Biochemist: The target is a bacterial DnaJ domain-containing protein, possibly just one domain of it: MEFEDLREALDVFSLTGKASLQEIKARHRALVKRHHPDAGGSENDRIREINAAYQILLAYCRDYRFSFSREEFLEQRPEERLRQQFAQDPIWGG
The starting nanobody is: DVQLVESGGGLVQPGGSLRLSCAYSGSSYTRIAMDWYRQAPGKERELVAGIFFFRGSDADSTNYADSVKGRFTISRDSAKNTVYLQMNSLKPEDTAVYYCNAKLYSKYDRYEYWGQGTQVTVSS

Predicted complex (target, then binder):
């Protein structure tokens, strides 16, 4: 997989920021529903493009090397970052 | 600037097999649809099988006409820049000129190219 493939697949999905795997799957379902052949005819080039792009995104996610640092964990959990910030703040700490 | 070179056609008995090849060159595009169409005398050209892929990826999206599902398989070899149509359990109704079609997509443009065609004849 080259970066241009990933970038092109993100463009097909209109993804511009961070996204979870669940969000990617939901977007795939929505795109397939919108371009379903039953909705408008026999042409399905768009469905093929959507499905190929989806497989690229899934492959990227499958091989993603997660960081298990405290910093990354809190980056993914803004509410937990806020809770720990208040716990360390003398005014709001408990 | 894109060239499509078809091969693998010929005469075969009913129930036999053929493998068509379509070699492509000259493309730098990332989003690629490679399709096989066929046209029998007196009939309209019809889609037989298609494959959509991103050039640097192993991920493919394939589709087939109902009349060939389970008998034909489209695949590609990225190292050889070649798309294949494996045709098994051939019937006289499969007799046609088979054409390779390439569609190359960019964000703003689509280009389409056709091969010259290869004859497939299924006859006893």
């Amino acid at each position: 997989m080259e970066f241009e493939d990933l970038r092109e697949a993100l463009d097909v999905f209109s993804l511009t920021g961070k996204a979870s795997l669940q969000e990617i799957k939901a977007r795939h379902r929505a795109l397939v529903k919108r371009h379903h052949p039953d909705a408008g005819g026999s042409e399905n080039d768009r469905i093929r493009e959507i499905n190929a792009a989806y497989q690229i995104l899934l492959a990227y996610c499958r091989d993603y090397r997660f960081s298990f640092s405290r910093e990354e964990f809190l980056e993914q959990r803004p509410e937990e970052r806020l809770r720990q910030q208040f716990a360390q703040d003398p005014i709001w700490g408990g | 600037d894109v060239q499509l070179v078809e091969s693998g056609g010929g005469l075969v008995q009913p129930g036999g097999s053929l493998r068509l090849s379509c070699a492509y060159s000259g493309s730098s595009y990332t989003r690629i649809a490679m399709d096989w169409y066929r046209q029998a005398p007196g009939k309209e050209r019809e889609l037989v099988a298609g494959i959509f892929f991103f050039r640097g990826s192993d991920a493919d999206s394939t589709n087939y006409a109902d009349s060939v599902k389970g008998r034909f398989t489209i695949s590609r070899d990225s190292a050889k820049n070649t798309v294949y149509l494996q045709m098994n359990s051939l019937k006289p109704e499969d007799t046609a000129v088979y054409y390779c079609n390439a569609k190359l997509y960019s964000k703003y443009d689509r280009y389409e190219y056709w091969g010259q065609g290869t004859q497939v004849t299924v006859s006893s």

Structural biologist: All the structures and binding changes here are computed, so each is a prediction and none is a measurement.

Biochemist: The first step is Phe54→Gly in the nanobody's CDR2, numbering sequentially along each chain. Is it predicted to be a stronger binder?

Structural biologist: No, a weaker one, so the starting design remains the reference. Phe54 lies against the target's helical residues Asp5, Glu8, Ala9, Ala52, Ala53 and Ile56. With glycine, the nanobody cannot be placed reliably. The small alanines probably leave a hollow that the ring fills and glycine cannot.

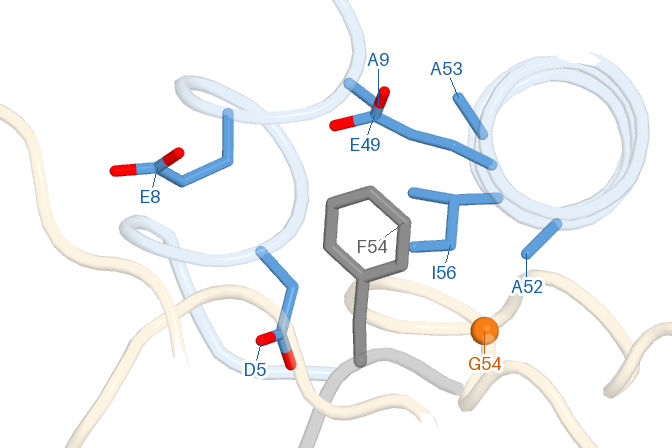
Phe54→Gly laid onto the earlier pose, with the old side chain gray, the new residue orange and target residues, including Ala9, Ala52, Ala53 and Ile56, blue. Dashes in these pictures mark polar contacts in a single prediction; a bond that most other predictions lack is treated as absent in the text.

Biochemist: Is predicted binding diminished by Gly56→Tyr, also in CDR2?

Structural biologist: No, it is enhanced, and this variant becomes the reference. Tyrosine keeps glycine's backbone hydrogen bond to the target's Asp5, rests against Glu2 and Asp5, and adds a backbone-to-backbone bond with Met1. The nanobody's Thr30 also gains a hydrogen bond to the target's Glu4. The larger residue seems to extend the interface over the target's N-terminus.

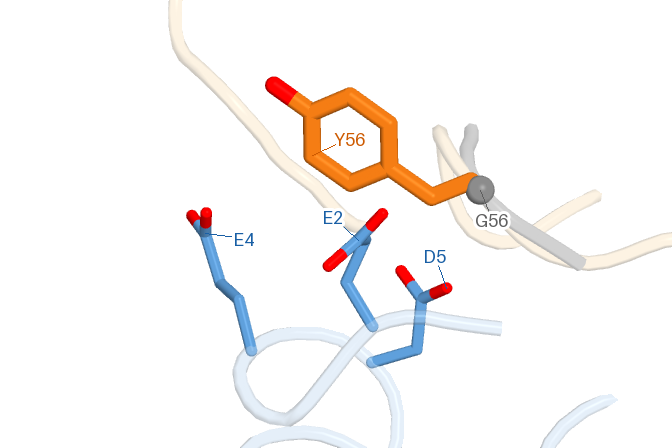
Gly56→Tyr with the target's Glu2, Glu4 and Asp5.

Biochemist: Is weaker binding predicted with Asp35→Thr in CDR1?

Structural biologist: Yes, it is predicted to be much weaker. Asp35 forms a salt bridge with the target's Arg48, and with threonine no dependable pose emerges. The edit removes a negative charge from near the target's Asp45, but any relief is apparently outweighed by losing the bridge.

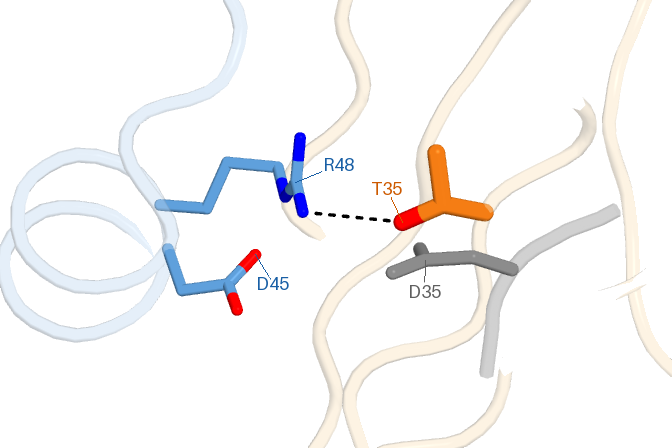
Asp35→Thr with the target's Asp45 and Arg48.

Biochemist: Does Arg55→Tyr in CDR2 outperform the reference in predicted binding?

Structural biologist: No, it underperforms badly, and its placement is uncertain. Arg55 only grazes the target's Asp5, so the contacts don't explain the size of the loss. Its positive charge may suit this acidic region, or it may help shape the loop.

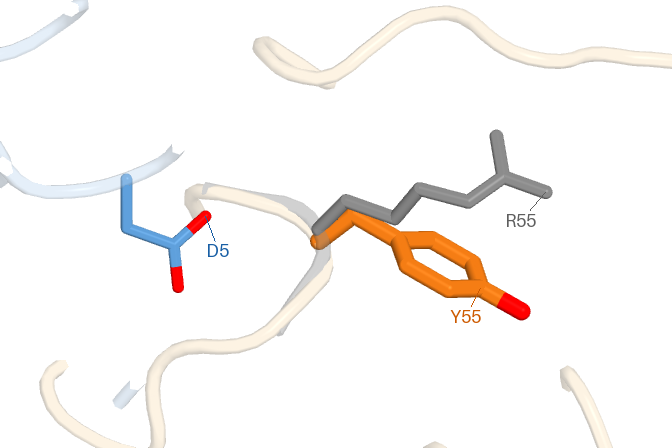
Arg55→Tyr with the target's Asp5.

Biochemist: Is Ser28→Phe in CDR1 expected to bind better, worse or the same?

Structural biologist: About the same, so we keep serine. Neither residue makes a lasting contact with the target, and the added ring presumably has nothing to reach.

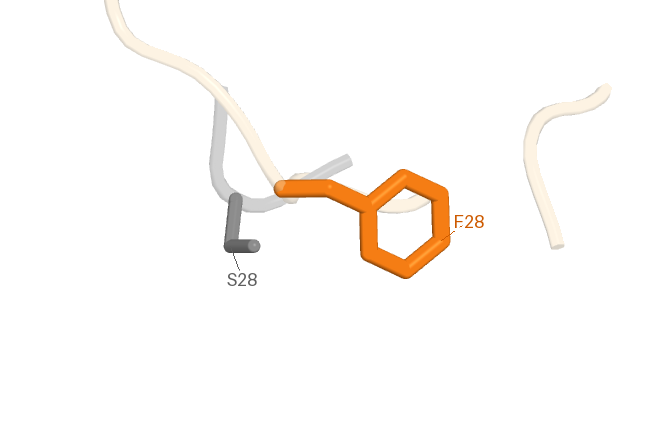
Ser28→Phe, with no target residue close enough to be drawn.

Biochemist: How does Arg31→Asn in CDR1 change the predicted affinity?

Structural biologist: It probably lowers it sharply. Arg31 makes salt bridges with the target's Glu8, Asp11 and Glu49 and leans on Val12, although the positive Arg46 is also nearby. The asparagine variant has no convincing pose. A short, neutral side chain likely lacks both the reach and the charge to engage that acidic cluster.

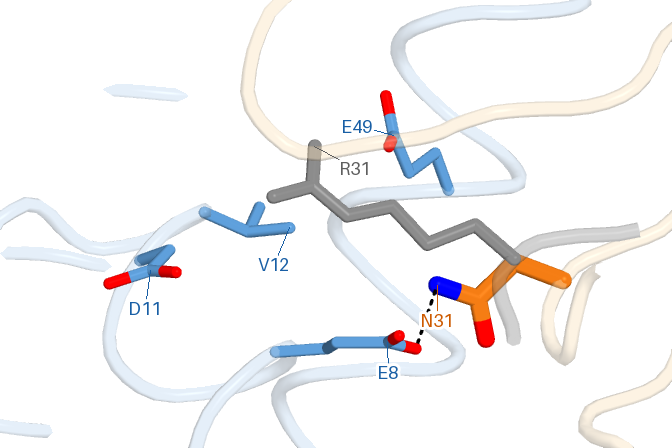
Arg31→Asn with the target's Glu8, Asp11, Val12 and Glu49.

Biochemist: Does Lys103→Arg in CDR3 make a stronger binder in the prediction?

Structural biologist: Yes, stronger, and it becomes the reference, with Tyr56 carried along. Both residues form a salt bridge with the target's Asp45. Arginine also comes near the like-charged Arg48, while the nanobody's framework Asn63 gains contact with that same target residue. The flat guanidinium group may pair better with Asp45, though the contacts don't settle the reason.

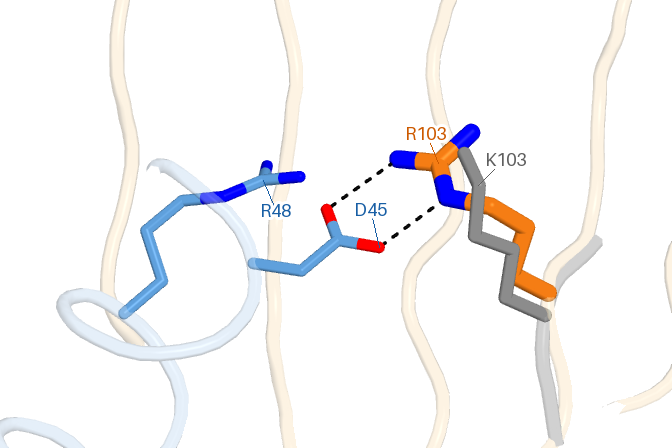
Lys103→Arg with the target's Asp45 and Arg48.

Biochemist: Does Lys107→His, also in CDR3, diminish the modelled binding?

Structural biologist: Yes, it does. Lys107 forms a salt bridge with the target's Asp11, whereas histidine, shorter and mostly neutral, holds no consistent contact. The nanobody's Arg31 also loses its bridge to Asp11 and its contact with Val12. In this reference, lysine seems to help secure that edge of the interface.

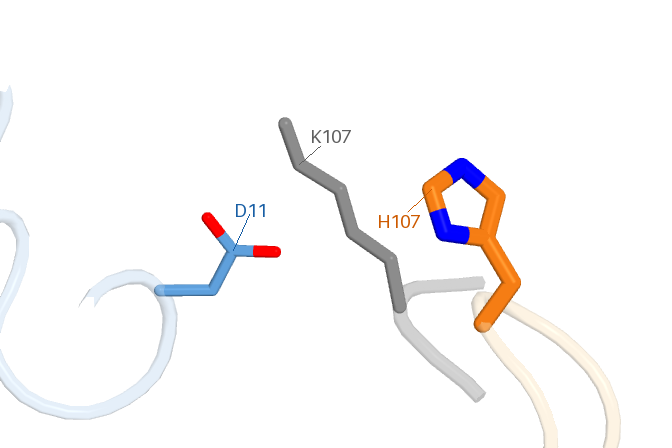
Lys107→His with the target's Asp11.

Biochemist: Is the Ser57→Asp variant, in CDR2, predicted to bind less well than the reference?

Structural biologist: Yes, the prediction is far worse. The backbone hydrogen bond to the target's Asp5 survives, as does the contact with Ile56, but the new carboxylate sits near that of Asp5. Repulsion is the likely cause, and the disturbance reaches CDR1: Thr30 loses the target's Glu8, and Arg31 loses Asp11 and Val12.

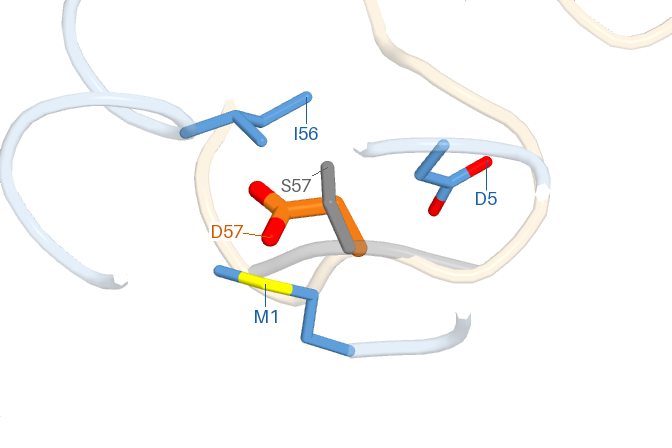
Ser57→Asp with the target's Met1, Asp5 and Ile56.

Biochemist: Is Lys107→Tyr predicted to outperform the reference?

Structural biologist: No, it underperforms. Tyrosine only brushes the target's Asp11, where lysine makes a salt bridge, and the nanobody's Arg31 again loses its own bridge to Asp11. As with histidine, an uncharged ring appears a poor substitute while lysine is paired with that acid.

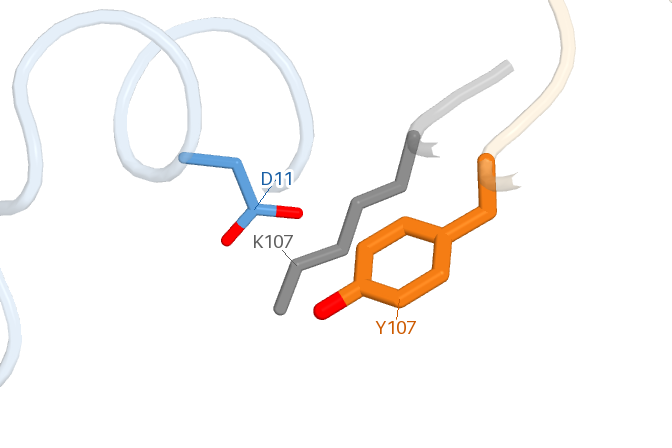
Lys107→Tyr with the target's Asp11.

Biochemist: Is Ala33→Pro in CDR1 better, worse or the same for predicted binding?

Structural biologist: Much worse, with no trustworthy pose. Ala33 makes only glancing contact with the target's Asp45 and Arg48, which hardly explains it. Proline restricts the backbone and removes an amide hydrogen, so it may distort the stretch carrying the nanobody's Arg31 and Asp35.

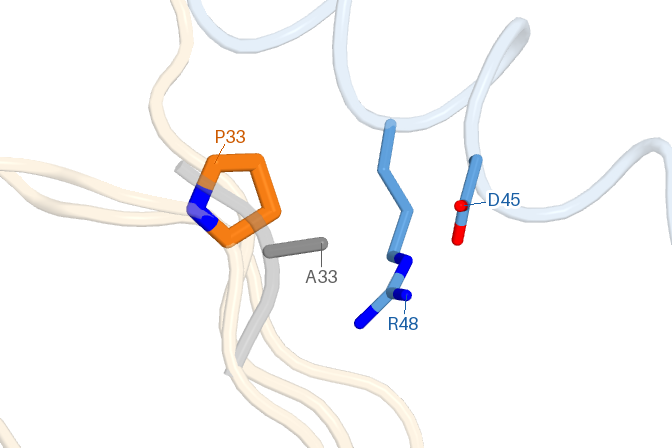
Ala33→Pro laid onto the earlier pose, with the target's Asp45 and Arg48.

Biochemist: What does Tyr56→Thr do to the modelled affinity?

Structural biologist: It probably lowers it a great deal. Threonine still touches the target's Glu2, keeps the backbone bond to Asp5 and adds another hydrogen bond to it, and the nanobody's Ile51 gains a backbone bond to the target's Arg48. But tyrosine's bond to Met1 and its snug fit against Asp5 disappear. The nanobody's Arg31 also loses Asp11 and Val12, and its Asn63 no longer lies against Arg48. The new hydrogen bonds apparently cannot replace the seating that the ring provides.

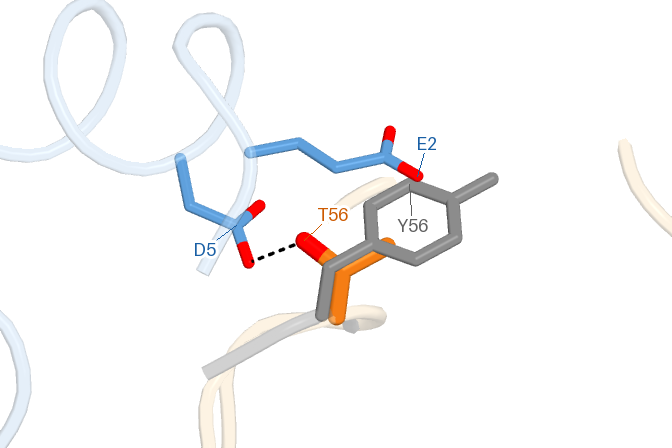
Tyr56→Thr with the target's Glu2 and Asp5.

Biochemist: Is the Phe54→Met variant expected to be a stronger binder?

Structural biologist: No, a far weaker one, and it finds no settled position. Methionine is hydrophobic, but it is flexible and lacks a flat face. Together with the glycine result, this suggests that the patch around the target's Ala9, Ala52, Ala53 and Ile56 needs the ring's shape as well as its nonpolar character.

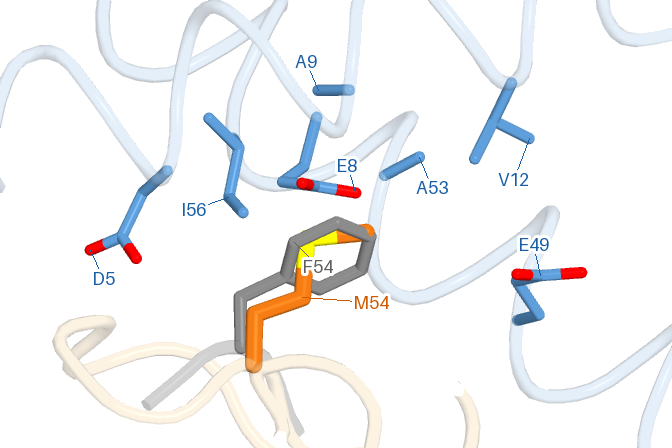
Phe54→Met with target residues including Ala9, Val12, Ala53 and Ile56.

Biochemist: Is predicted binding diminished in the Thr30→Val variant, in CDR1?

Structural biologist: No, it is enhanced, and Val30 joins Tyr56 and Arg103 in the new reference. Threonine lies against the target's Glu4 and Glu8, and valine touches Asp5 as well. Swapping a hydroxyl for a methyl may suit the carbon stems of those acidic side chains. Elsewhere, the nanobody's Ser57 gains contact with the target's Met1 and its Ala59 with Ile56, while its Asp60 makes a backbone hydrogen bond to Gln55. That suggests a small resettling of the whole interface.

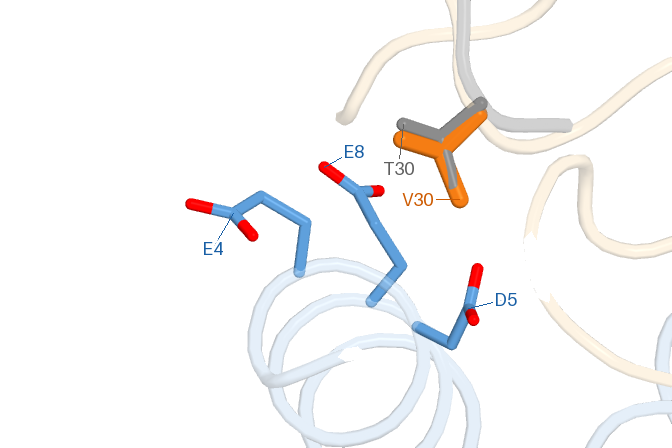
Thr30→Val with the target's Glu4, Asp5 and Glu8.

Biochemist: Is Phe52→His in CDR2 expected to weaken binding?

Structural biologist: Yes, greatly. Phe52 lies across the target's Asp45, Arg48 and Glu49, and with histidine the docking becomes unreliable. Although those neighbors are charged, the ring probably uses their nonpolar portions, which a smaller, more polar ring would cover less well.

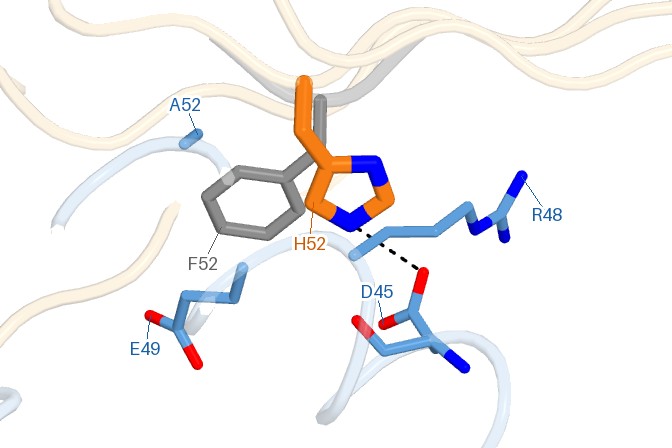
Phe52→His with the target's Asp45, Arg48, Glu49 and Ala52.

Biochemist: Now Lys107→His returns, on the reference containing Val30. Does it come out ahead in predicted binding?

Structural biologist: No, they perform alike, so lysine stays. Here Lys107 has no persistent target contact, while histidine touches the target's Asp11 and hydrogen-bonds to it. The nanobody's Arg103 loses a contact with the target's Ser42. The same edit probably costs less now because lysine no longer has a salt bridge to give up.

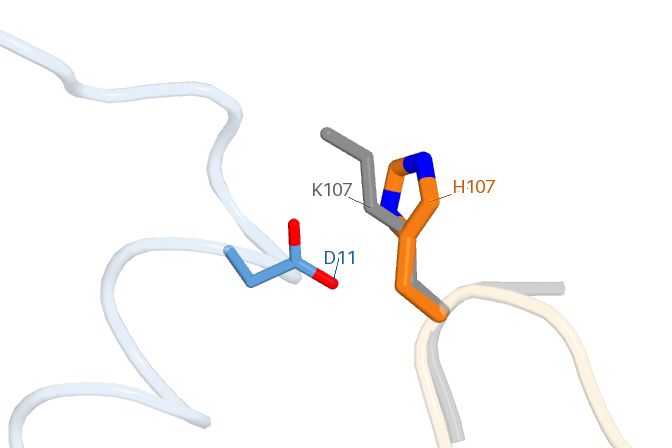
Lys107→His with the target's Asp11.

Biochemist: Is Met34→Ile in CDR1 predicted to bind better, worse or the same?

Structural biologist: About the same, and the reference stands. Neither side chain engages the target consistently. This position usually faces a nanobody's core, where another hydrophobic residue may fit. The contact between the nanobody's Arg103 and the target's Ser42 again drops out with little apparent cost.

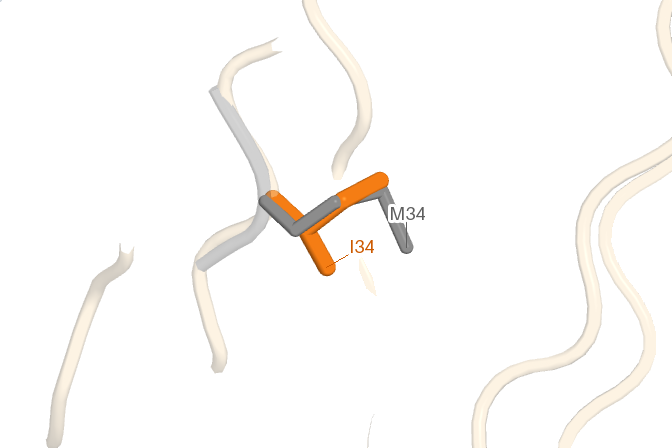
Met34→Ile, with no target residue close enough to be drawn.

Biochemist: How does Tyr111→Glu in CDR3 affect the computed affinity?

Structural biologist: It probably leaves it unchanged, so we keep tyrosine. Neither residue stays in touch with the target, though the nanobody's Ser57 loses its contact with the target's Met1. Unlike at position 57, the added negative charge seems too distant from the target's acids to matter.

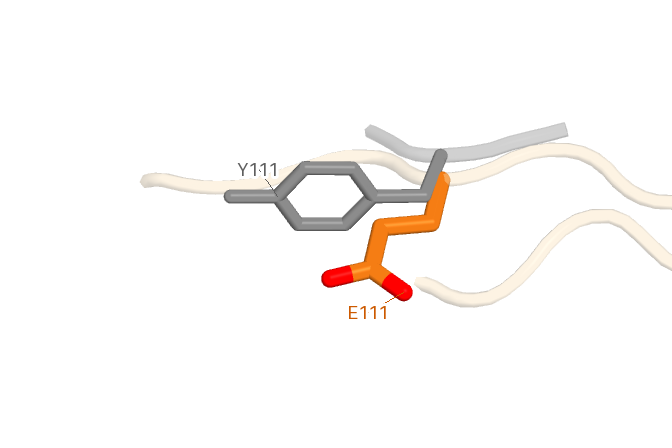
Tyr111→Glu, with no target residue close enough to be drawn.

Biochemist: Which design is best overall?

Structural biologist: The one carrying Gly56→Tyr, Lys103→Arg and Thr30→Val. It is predicted to bind far better than the start, with moderate confidence in the modelled interface. Its sequence is: DVQLVESGGGLVQPGGSLRLSCAYSGSSYVRIAMDWYRQAPGKERELVAGIFFFRYSDADSTNYADSVKGRFTISRDSAKNTVYLQMNSLKPEDTAVYYCNARLYSKYDRYEYWGQGTQVTVSS

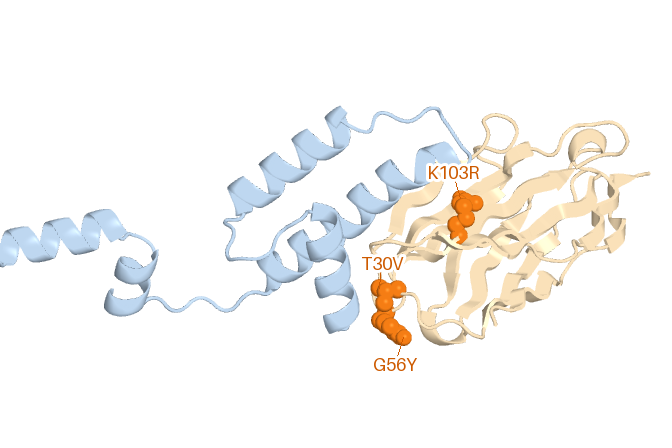
The whole final complex, with the target pale blue, the nanobody pale orange and the side chains that differ from the start as orange spheres.

Biochemist: What does this target want from a binder?

Structural biologist: The predictions favor aromatic rings in CDR2: Phe54 on the target's alanine-rich patch, Phe52 across Asp45, Arg48 and Glu49, and Tyr56 by the N-terminus. They also favor a small nonpolar Val30 against the target's Glu4, Asp5 and Glu8.

Around these, they favor matched charges: Arg31 for the target's Glu8 and Glu49, Arg103 for Asp45, and Asp35 for Arg48. Arg55 is worth keeping despite its faint contact, and Lys107 seems to matter when it reaches the target's Asp11.

They disfavor replacing those rings with smaller or more flexible residues, neutralizing positions 31 or 35, putting proline at 33, or placing an acid at 57 beside the target's Asp5. The edits at positions 28, 34 and 111, which make no lasting contact, bring no predicted gain.